# Side-chain replacements in an antibody Fv modelled against a RelE/ParE family toxin

An asparagine on a helix of the target lies between a group of hydrophobic side chains and a run of polar and charged ones. It marks the site studied here, on a type II toxin-antitoxin system RelE/ParE family toxin from Bacteria candidate phyla. The binder is an antibody Fv. All structures and binding outcomes are computer predictions, not measurements.

Target sequence: MMKVSADKRIEQFLGKLPKEDKARVNRTVQFFKDKGFLLDERYLKKLTKSIWELRPGRVRLLFGVVNDEAVVVNGFIKKTQKTPKKEIDLALNRIKKYL

Starting design: VH: EVQLLESGPELVRLGASVKVSCKASGYTITDHYMYWVKQSHGKSLEWIGYIYPGTGDISYNQKFKGKATLTVDKSSSTAFMHLNSLTSEDSAVYYCARNGEFNWAEYSMEYWGQGTSVTVSS VL: DIVMTQAAPSVPVTPGESVSISCRSSKSLKNAAGQNYLYWFLQRPGQSPQLLIYRASDRYSGVPDRFSGSGSGTAFTLRISKVEAEDVGVYYCMQALQTPYTFGGGTKLDVK

The predicted pose of the binder on its target:
């Protein structure tokens, strides 16, 4: 079972989500806790050597793994098929706090 | 506005049972963990356990296993705690408390009921 | 079970002064990522507890910035700068690293 936690800096983003998006986020995080990295590519994608993406509907959550804990460090609403470099760079910068 | 409204004070006899209710409003009860906490007079707080109404997941502090039973009625948005075989040590104020919307991201008992006083008399 | 200890059962304070309340745990409250699962609550007279600080140092929404949390591992401090008369009550620390979640014995802030 995968452990998941969040960086403080994504709390405002999560709190502002519409209720349907919040429910989908919670369901997808639960799937990831249960399946870990065996989770279907519809829900989980590797973006770089150290940054992964959970894909609950239109919401994207970027995380890095620290001592077998997935730390979610960035979140945004999908606007394009490809994850913007700026969001990946922000996640990379934020994950440094935990390394 | 999130509110947790607990049932009123209870005066009960030794050996009897009591059921404390916690009516939730302002959110969807199945989306959050509900925690229960005991506060004996002049003493600290003790965590009793939680129920996650969305899945029925329940966990108890071992100290309260067999003493407390947690349930939820989703249709009335009400959580319940049942205490059996009451002794004087069960006299306390009992709180329900809701965790955040994202138990993996917001780890807080940020909303508390007003407390239910249970007094066990001989 | 993780034992939480607040050594001072009460602290007297004069309005406008600063005060620190200590909390210790019987084991480290860090998760695998180094985050501290230590929480602070205030219970004012006749009221339910209210959340002040989560994860050792983060203020809950609406909590005045005169409240701050610090510490790591097994030792934590709640600091209240420029104490106000309404800050009277009992302050509890709690760990949420592992079940059962456990509380300190509380520290009463006696505002004169």
């Amino acid at each position: 079972m995968m452990k998941v936690s969040a960086d403080k800096r994504i709390e405002q983003f999560l709190g502002k989500l519409p209720k349907e998006d919040k429910a989908r986020v919670n369901r997808t995080v639960q799937f990831f806790k249960d399946k870990g990295f065996l989770l279907d590519e519809r829900y989980l994608k590797k973006l770089t050597k150290s940054i992964w993406e959970l894909r609950p509907g239109r919401v994207r959550l970027l995380f890095g793994v620290v001592n077998d804990e997935a730390v979610v460090v960035n979140g945004f609403i999908k606007k394009t098929q490809k994850t913007p470099k700026k969001e990946i760079d922000l996640a990379l910068n934020r994950i440094k706090k935990y390394l | 506005e999130v509110q947790l409204l607990e049932s009123g004070p209870e005066l009960v006899r030794l050996g009897a049972s009591v059921k404390v209710s916690c009516k939730a409003s302002g959110y969807t009860i199945t989306d959050h963990y509900m925690y229960w906490v005991k506060q004996s007079h002049g003493k600290s707080l003790e965590w009793i356990g939680y129920i996650y109404p969305g899945t029925g997941d329940i966990s108890y502090n071992q100290k309260f296993k067999g003493k407390a039973t947690l349930t939820v009625d989703k249709s009335s948005s009400t959580a319940f705690m049942h205490l059996n075989s009451l002794t004087s040590e069960d006299s306390a104020v009992y709180y329900c408390a809701r965790n955040g919307e994202f138990n993996w991201a917001e780890y807080s008992m940020e909303y508390w009921g007003q407390g239910t006083s249970v007094t066990v008399s001989s | 079970d993780i034992v939480m200890t607040q050594a001072a059962p009460s602290v007297p304070v004069t309005p406008g002064e600063s005060v620190s309340i200590s909390c210790r745990s019987s084991k480290s409250l860090k998760n695998a990522a180094g985050q501290n699962y230590l929480y602070w609550f205030l219970q004012r007279p006749g009221q339910s507890p209210q959340l002040l600080i989560y994860r050792a140092s983060d203020r809950y929404s609406g909590v005045p910035d005169r409240f701050s949390g610090s510490g790591s591992g097994t030792a934590f401090t709640l600091r209240i700068s420029k104490v106000e008369a309404e800050d009277v009550g009992v302050y509890y620390c709690m760990q949420a690293l592992q079940t059962p979640y456990t509380f300190g014995g509380g520290t009463k802030l006696d505002v004169k």

Numbering is sequential along each chain. Binder residues are labelled heavy or light, and unlabelled residues are the target's. Each trial makes one replacement in the best design so far, the incumbent, and is compared with it.

## Trial 1: heavy Glu101

With lysine in place of heavy Glu101, in CDR-H3, predicted binding worsens. The glutamate rests against Lys22 and forms a salt bridge with it. Lysine keeps the backbone hydrogen bond to Asn26 but brings a positive charge close to Lys22, probably turning attraction into repulsion.

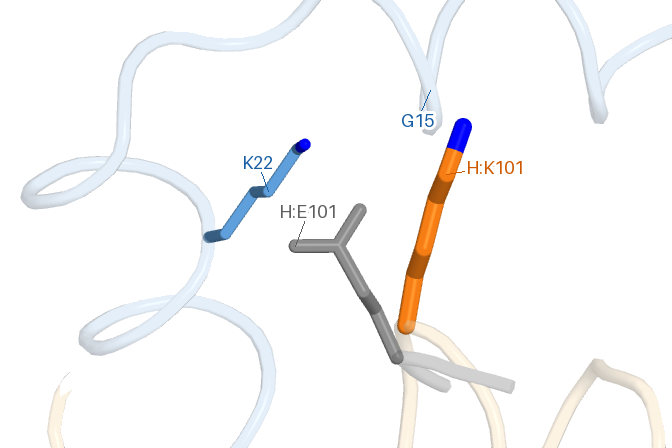
Lysine in place of heavy Glu101, with the old side chain gray, the new one orange and target Gly15 and Lys22 blue. These views use one predicted model apiece and draw its polar contacts as dashes; the text follows the consensus of the predictions, so the two can differ.

## Trial 2: heavy Glu101

Glutamine in place of heavy Glu101 leaves predicted binding about the same. The amide lies along Lys22 and hydrogen-bonds to it, the backbone bond to Asn26 persists, and heavy Asp31 gains contact with Ala23. A neutral polar partner apparently substitutes for the salt bridge. The incumbent keeps its glutamate.

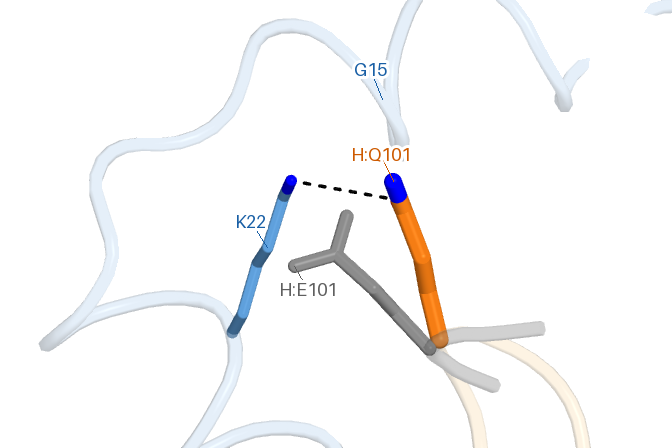
Glutamine in place of heavy Glu101, with Gly15 and Lys22.

## Trial 3: heavy Glu101

Tyrosine in place of heavy Glu101 seems to hurt modelled binding. It touches Lys22 and keeps the backbone bond to Asn26, but the salt bridge goes. New contacts from heavy Asp31 to Ala23 and from heavy Thr55 to Gln30 and Phe31 do not compensate. The variants at this position suggest that Lys22 needs a polar bond as well as contact.

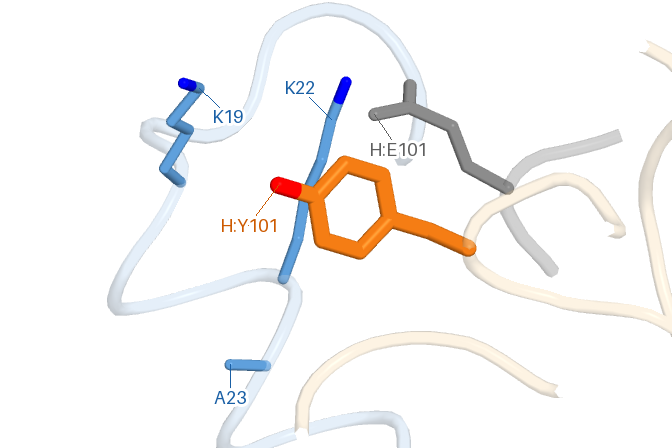
Tyrosine in place of heavy Glu101, with Lys19, Lys22 and Ala23.

## Trial 4: heavy Glu106

Aspartate in place of heavy Glu106, in CDR-H3, gives a binder predicted to be on par with the incumbent. The glutamate only grazes Glu11, and the shorter aspartate has no lasting target contact, so little appears to be lost. Light Ala32 gains contact with Val66. The replacement is not kept.

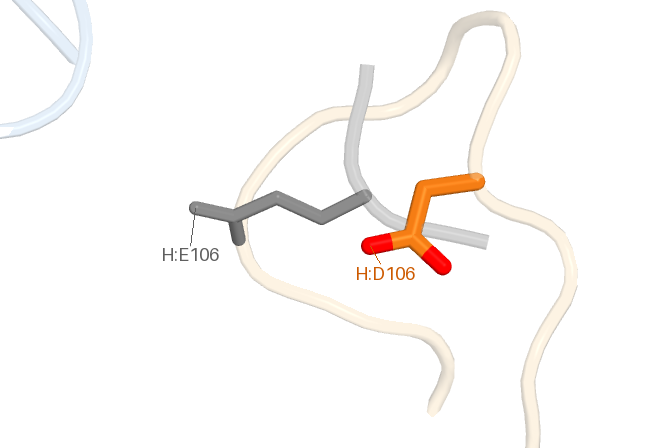
Aspartate in place of heavy Glu106, with the old binder laid onto the new pose and no target residue close enough to draw.

## Trial 5: heavy Thr28

With glutamine in place of heavy Thr28, predicted affinity is maintained. Neither side chain at this CDR-H1 position touches the target consistently, which likely explains the indifference. Threonine stays.

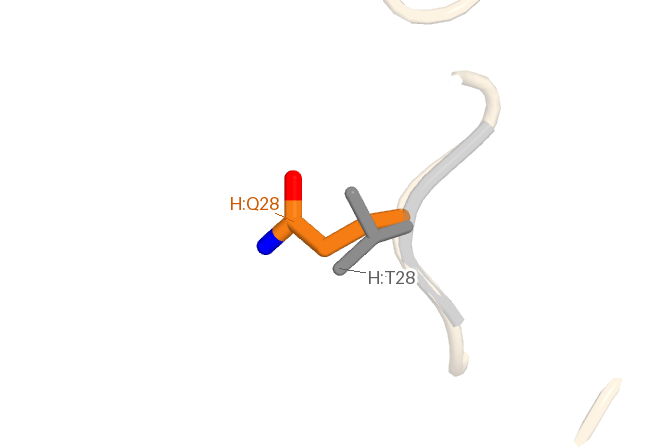
Glutamine in place of heavy Thr28, with the old binder overlaid on the new pose and no target residue in range.

## Trial 6: heavy Tyr107

The computed effect of glycine in place of heavy Tyr107 is favorable. Neither residue engages the target steadily, but their CDR-H3 neighbors rearrange. Heavy Phe102 leaves Lys22 and Val25 for Glu11, while heavy Trp104 leaves Leu61, meets Glu11 and hydrogen-bonds to it. Removing the ring and freeing the backbone may let the loop settle differently. This design becomes the incumbent.

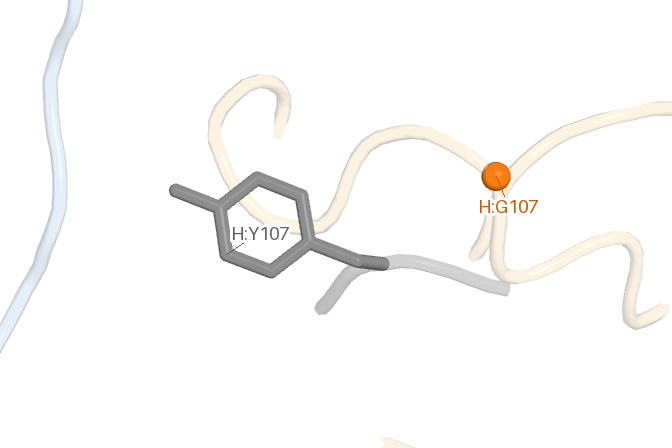
Glycine in place of heavy Tyr107, with the old binder overlaid on the new pose and no target residue in range.

## Trial 7: heavy Trp104

With isoleucine in place of heavy Trp104, predicted binding worsens. This CDR-H3 tryptophan spans Val4, Ser5, Ala6, Glu11, Leu14, Val25 and Val29 and hydrogen-bonds to Glu11. Isoleucine reaches only Ser5, Ala6 and Val29, and heavy Phe102 shifts from Glu11 back to Lys22. Hydrophobicity seems insufficient without the indole's breadth and hydrogen-bond donor.

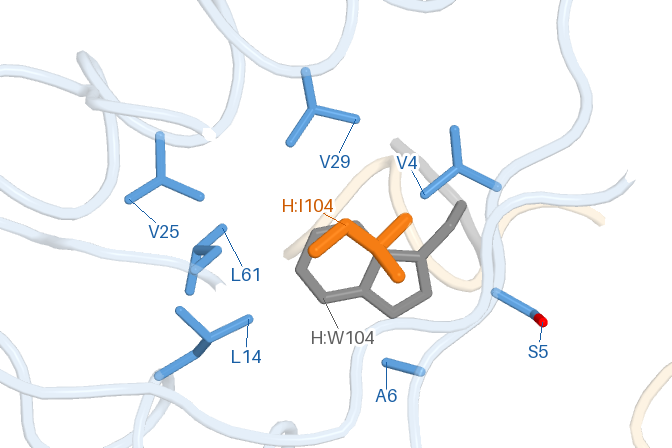
Isoleucine in place of heavy Trp104, with Val4, Ser5, Ala6, Leu14, Val25, Val29 and Leu61.

## Trial 8: light Leu97

Glutamine in place of light Leu97, in CDR-L3, improves predicted binding. Both residues hydrogen-bond to Lys3 through their backbone, and the only gain is a backbone bond from heavy Asp31 to Asn26. The local contacts do not explain the improvement. The glutamine is carried forward.

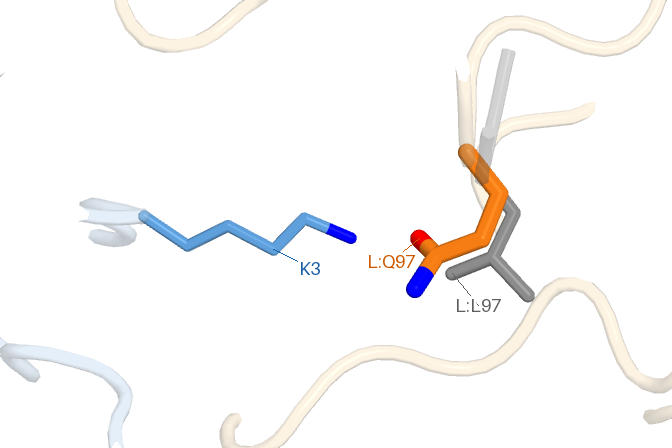
Glutamine in place of light Leu97, with Lys3.

## Trial 9: light Gln97

Proline in place of light Gln97 appears to hurt modelled binding. The backbone bond to Lys3 gives way to a faint contact, and heavy Asp31 loses its bond to Asn26. Proline lacks an amide hydrogen and restricts the backbone, either of which could break the link to Lys3.

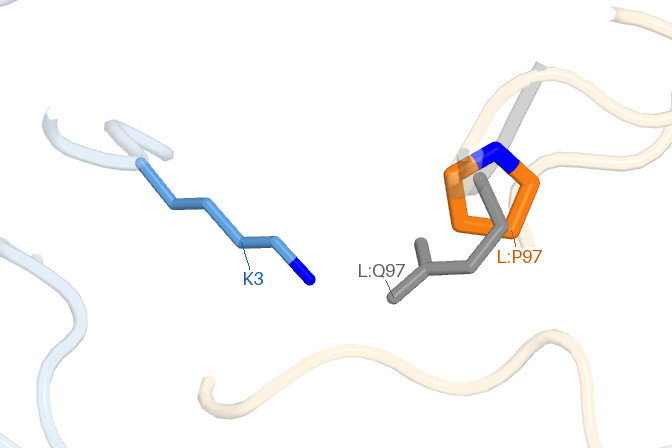
Proline in place of light Gln97, with Lys3.

## Trial 10: light Ala32

Glutamate in place of light Ala32, in CDR-L1, gives a binder predicted to be far looser than the incumbent. Alanine nestles against Val66 and Glu69, with a backbone bond to the latter. Glutamate instead contacts Asn67 and bonds to it through the backbone. Light Asn31 gains a bond to Glu69, but heavy Phe102 and heavy Trp104 both lose Glu11. The added bulk, perhaps with repulsion from Glu69, may unsettle the wider interface.

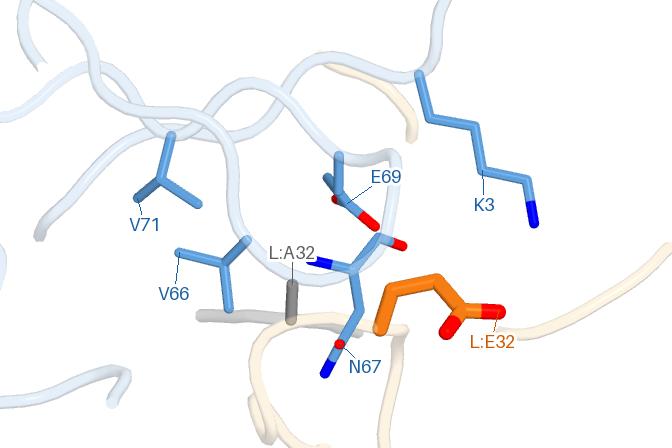
Glutamate in place of light Ala32, with Lys3, Val66, Asn67, Glu69 and Val71.

## Trial 11: heavy Trp104

With tyrosine in place of heavy Trp104, predicted affinity decreases sharply. Tyrosine still meets Val4, Ala6, Glu11 and Leu14, but loses Val25, Val29 and the hydrogen bond to Glu11. Heavy Phe102 also leaves Glu11, while heavy Thr55 gains a bond to Asp34. The smaller ring apparently cannot bridge strand and helix as the indole does.

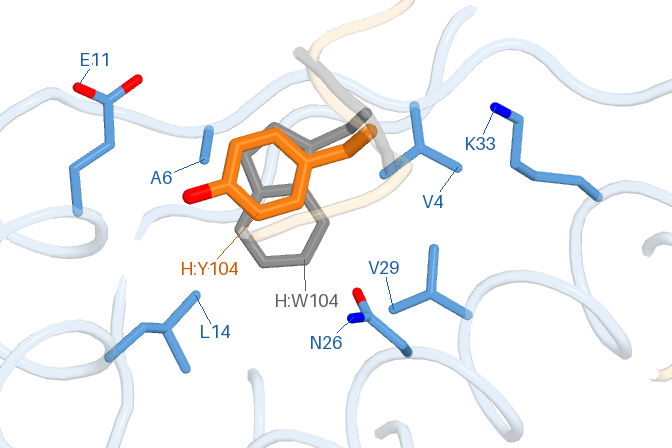
Tyrosine in place of heavy Trp104, with Val4, Ala6, Glu11, Leu14, Asn26, Val29 and Lys33.

## Trial 12: heavy Tyr52

The computed effect of arginine in place of heavy Tyr52, in CDR-H2, is strongly unfavorable. Tyrosine lies against Gln30, whereas arginine bonds to the Gln30 backbone and forms a salt bridge with Asp34. Meanwhile heavy Asp31 loses Asn26, heavy Tyr33 loses its bond to Gln30, and heavy Thr55 loses Phe31. The ring probably supports neighboring contacts that outweigh the new charge pair.

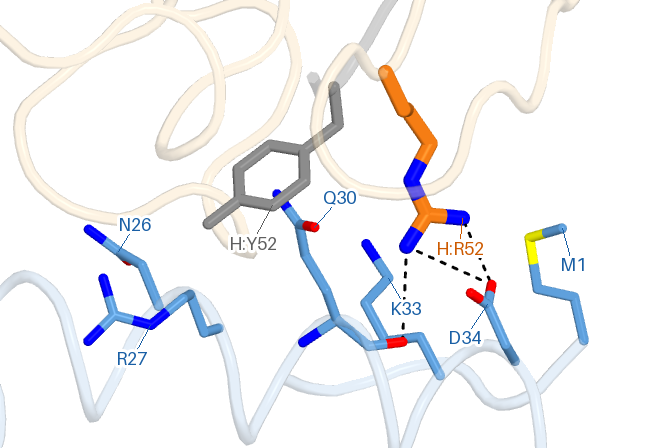
Arginine in place of heavy Tyr52, with Asn26, Arg27, Gln30, Lys33 and Asp34 among the target residues drawn.

## Trial 13: heavy Trp104

With glutamine in place of heavy Trp104, predicted binding worsens greatly. Glutamine holds none of the tryptophan's contacts, and the Fv shifts on the target. Heavy Phe102 moves onto Ala6, Val25 and Val29, while heavy Tyr33 loses its bond to Lys33 and heavy Thr55 and heavy Asp57 lose Gln30. The tryptophan thus appears to anchor the whole pose.

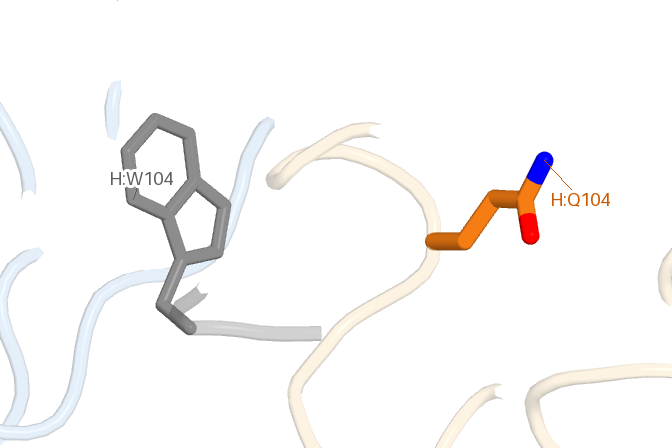
Glutamine in place of heavy Trp104, with the old binder overlaid on the new pose and no target residue in range.

## Trial 14: heavy Asp57

Serine in place of heavy Asp57, in CDR-H2, strengthens predicted binding. The aspartate bonds to Gln30 but sits near the like charge of Asp34. Serine fits against Gln30 and hydrogen-bonds to both, plausibly exchanging repulsion for attraction. Heavy Tyr52 and heavy Thr55 gain contact with Arg27, although light Asp58 loses its salt bridge with Lys8. The serine joins the incumbent.

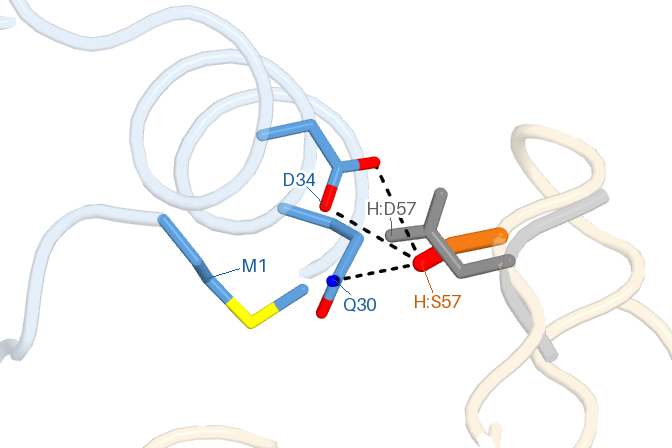
Serine in place of heavy Asp57, with Met1, Gln30 and Asp34.

## Trial 15: light Arg55

Serine in place of light Arg55, in CDR-L2, seems to hurt modelled binding. Arginine forms a salt bridge with Glu11, while serine makes no stable target contact. Heavy Trp104 also stops resting against Glu11, and heavy Thr55 leaves Arg27, though heavy Asn103 gains Val29. The arginine may help position Glu11 beside the indole.

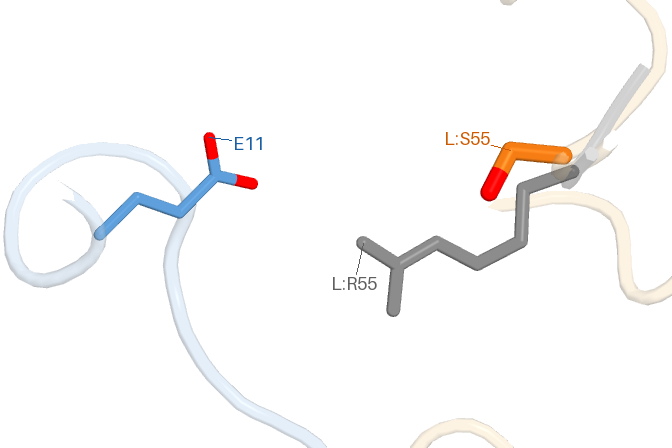
Serine in place of light Arg55, with Glu11.

## Trial 16: light Ala32

Tryptophan in place of light Ala32 gives a binder predicted to be much looser than the incumbent. It keeps contact with Val66 and Glu69, adds Ser5, Val71 and Tyr98, and hydrogen-bonds to Ser5 and Glu69. Yet heavy Phe102 and heavy Trp104 no longer lie against Glu11, and heavy Thr55 loses Arg27. As with glutamate, a larger side chain here seems to disturb CDR-H3, despite the local gains.

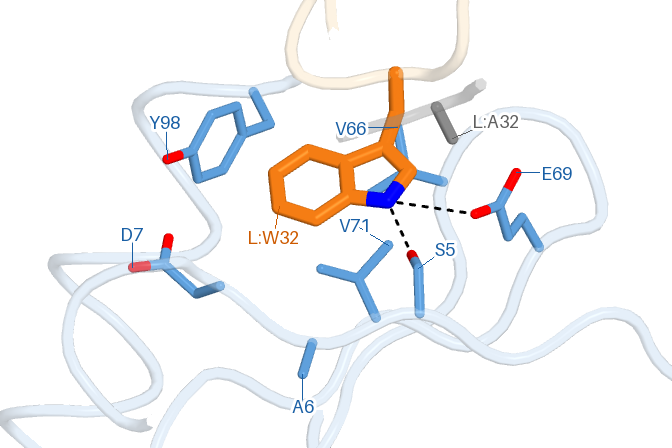
Tryptophan in place of light Ala32, with Ser5, Val66, Glu69, Val71 and Tyr98 among the target residues drawn.

## Trial 17: heavy Tyr52

With phenylalanine in place of heavy Tyr52, predicted affinity is maintained. The ring still covers Asn26, Arg27 and Gln30, and only the hydrogen bond to the Arg27 backbone goes. Together with the arginine result, this suggests that the ring matters more than the hydroxyl. Tyrosine stays.

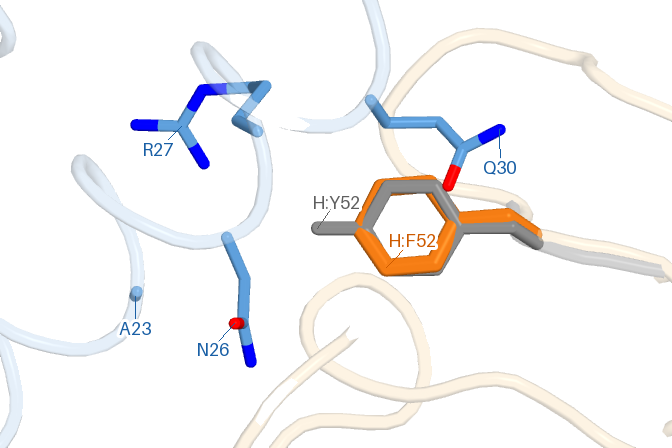
Phenylalanine in place of heavy Tyr52, with Ala23, Asn26, Arg27 and Gln30.

## The best design

The best design carries glycine in place of heavy Tyr107, glutamine in place of light Leu97 and serine in place of heavy Asp57. It is predicted to bind far better than the start, and its interface is modelled with confidence.

Final sequence: VH: EVQLLESGPELVRLGASVKVSCKASGYTITDHYMYWVKQSHGKSLEWIGYIYPGTGSISYNQKFKGKATLTVDKSSSTAFMHLNSLTSEDSAVYYCARNGEFNWAEGSMEYWGQGTSVTVSS VL: DIVMTQAAPSVPVTPGESVSISCRSSKSLKNAAGQNYLYWFLQRPGQSPQLLIYRASDRYSGVPDRFSGSGSGTAFTLRISKVEAEDVGVYYCMQAQQTPYTFGGGTKLDVK

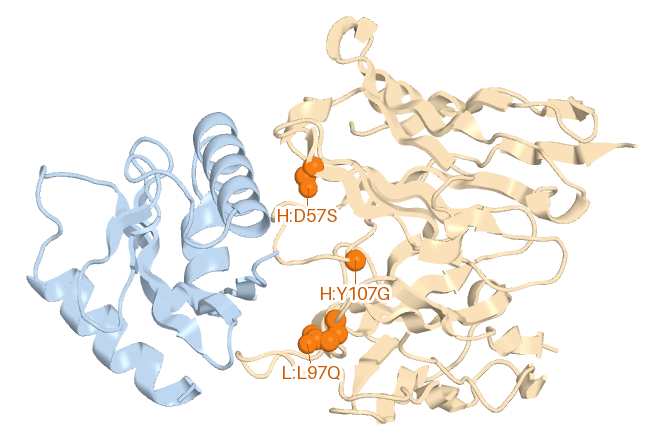
The final complex, with the target pale blue, the binder pale orange and the side chains that differ from the start as orange spheres.

## What the target wants from a binder

The predictions favor tryptophan at heavy 104, covering Val4, Ala6, Leu14, Val25 and Val29 and bonding to Glu11. Glu11 is also served by arginine at light 55 and, apparently indirectly, by glycine at heavy 107.

Along the helix bearing Asn26, they favor glutamate or glutamine at heavy 101 for Lys22, an aromatic ring at heavy 52 over Gln30, and a small neutral hydrogen-bonding residue at heavy 57 beside Asp34. In the light chain, they favor a small residue at position 32 and glutamine at 97, with its backbone bonded to Lys3.

They disfavor like charges beside Lys22 or Asp34, smaller substitutes for the indole, proline at light 97, and bulk at light 32. Above all, they disfavor new contacts gained at the expense of those around Glu11 and Gln30.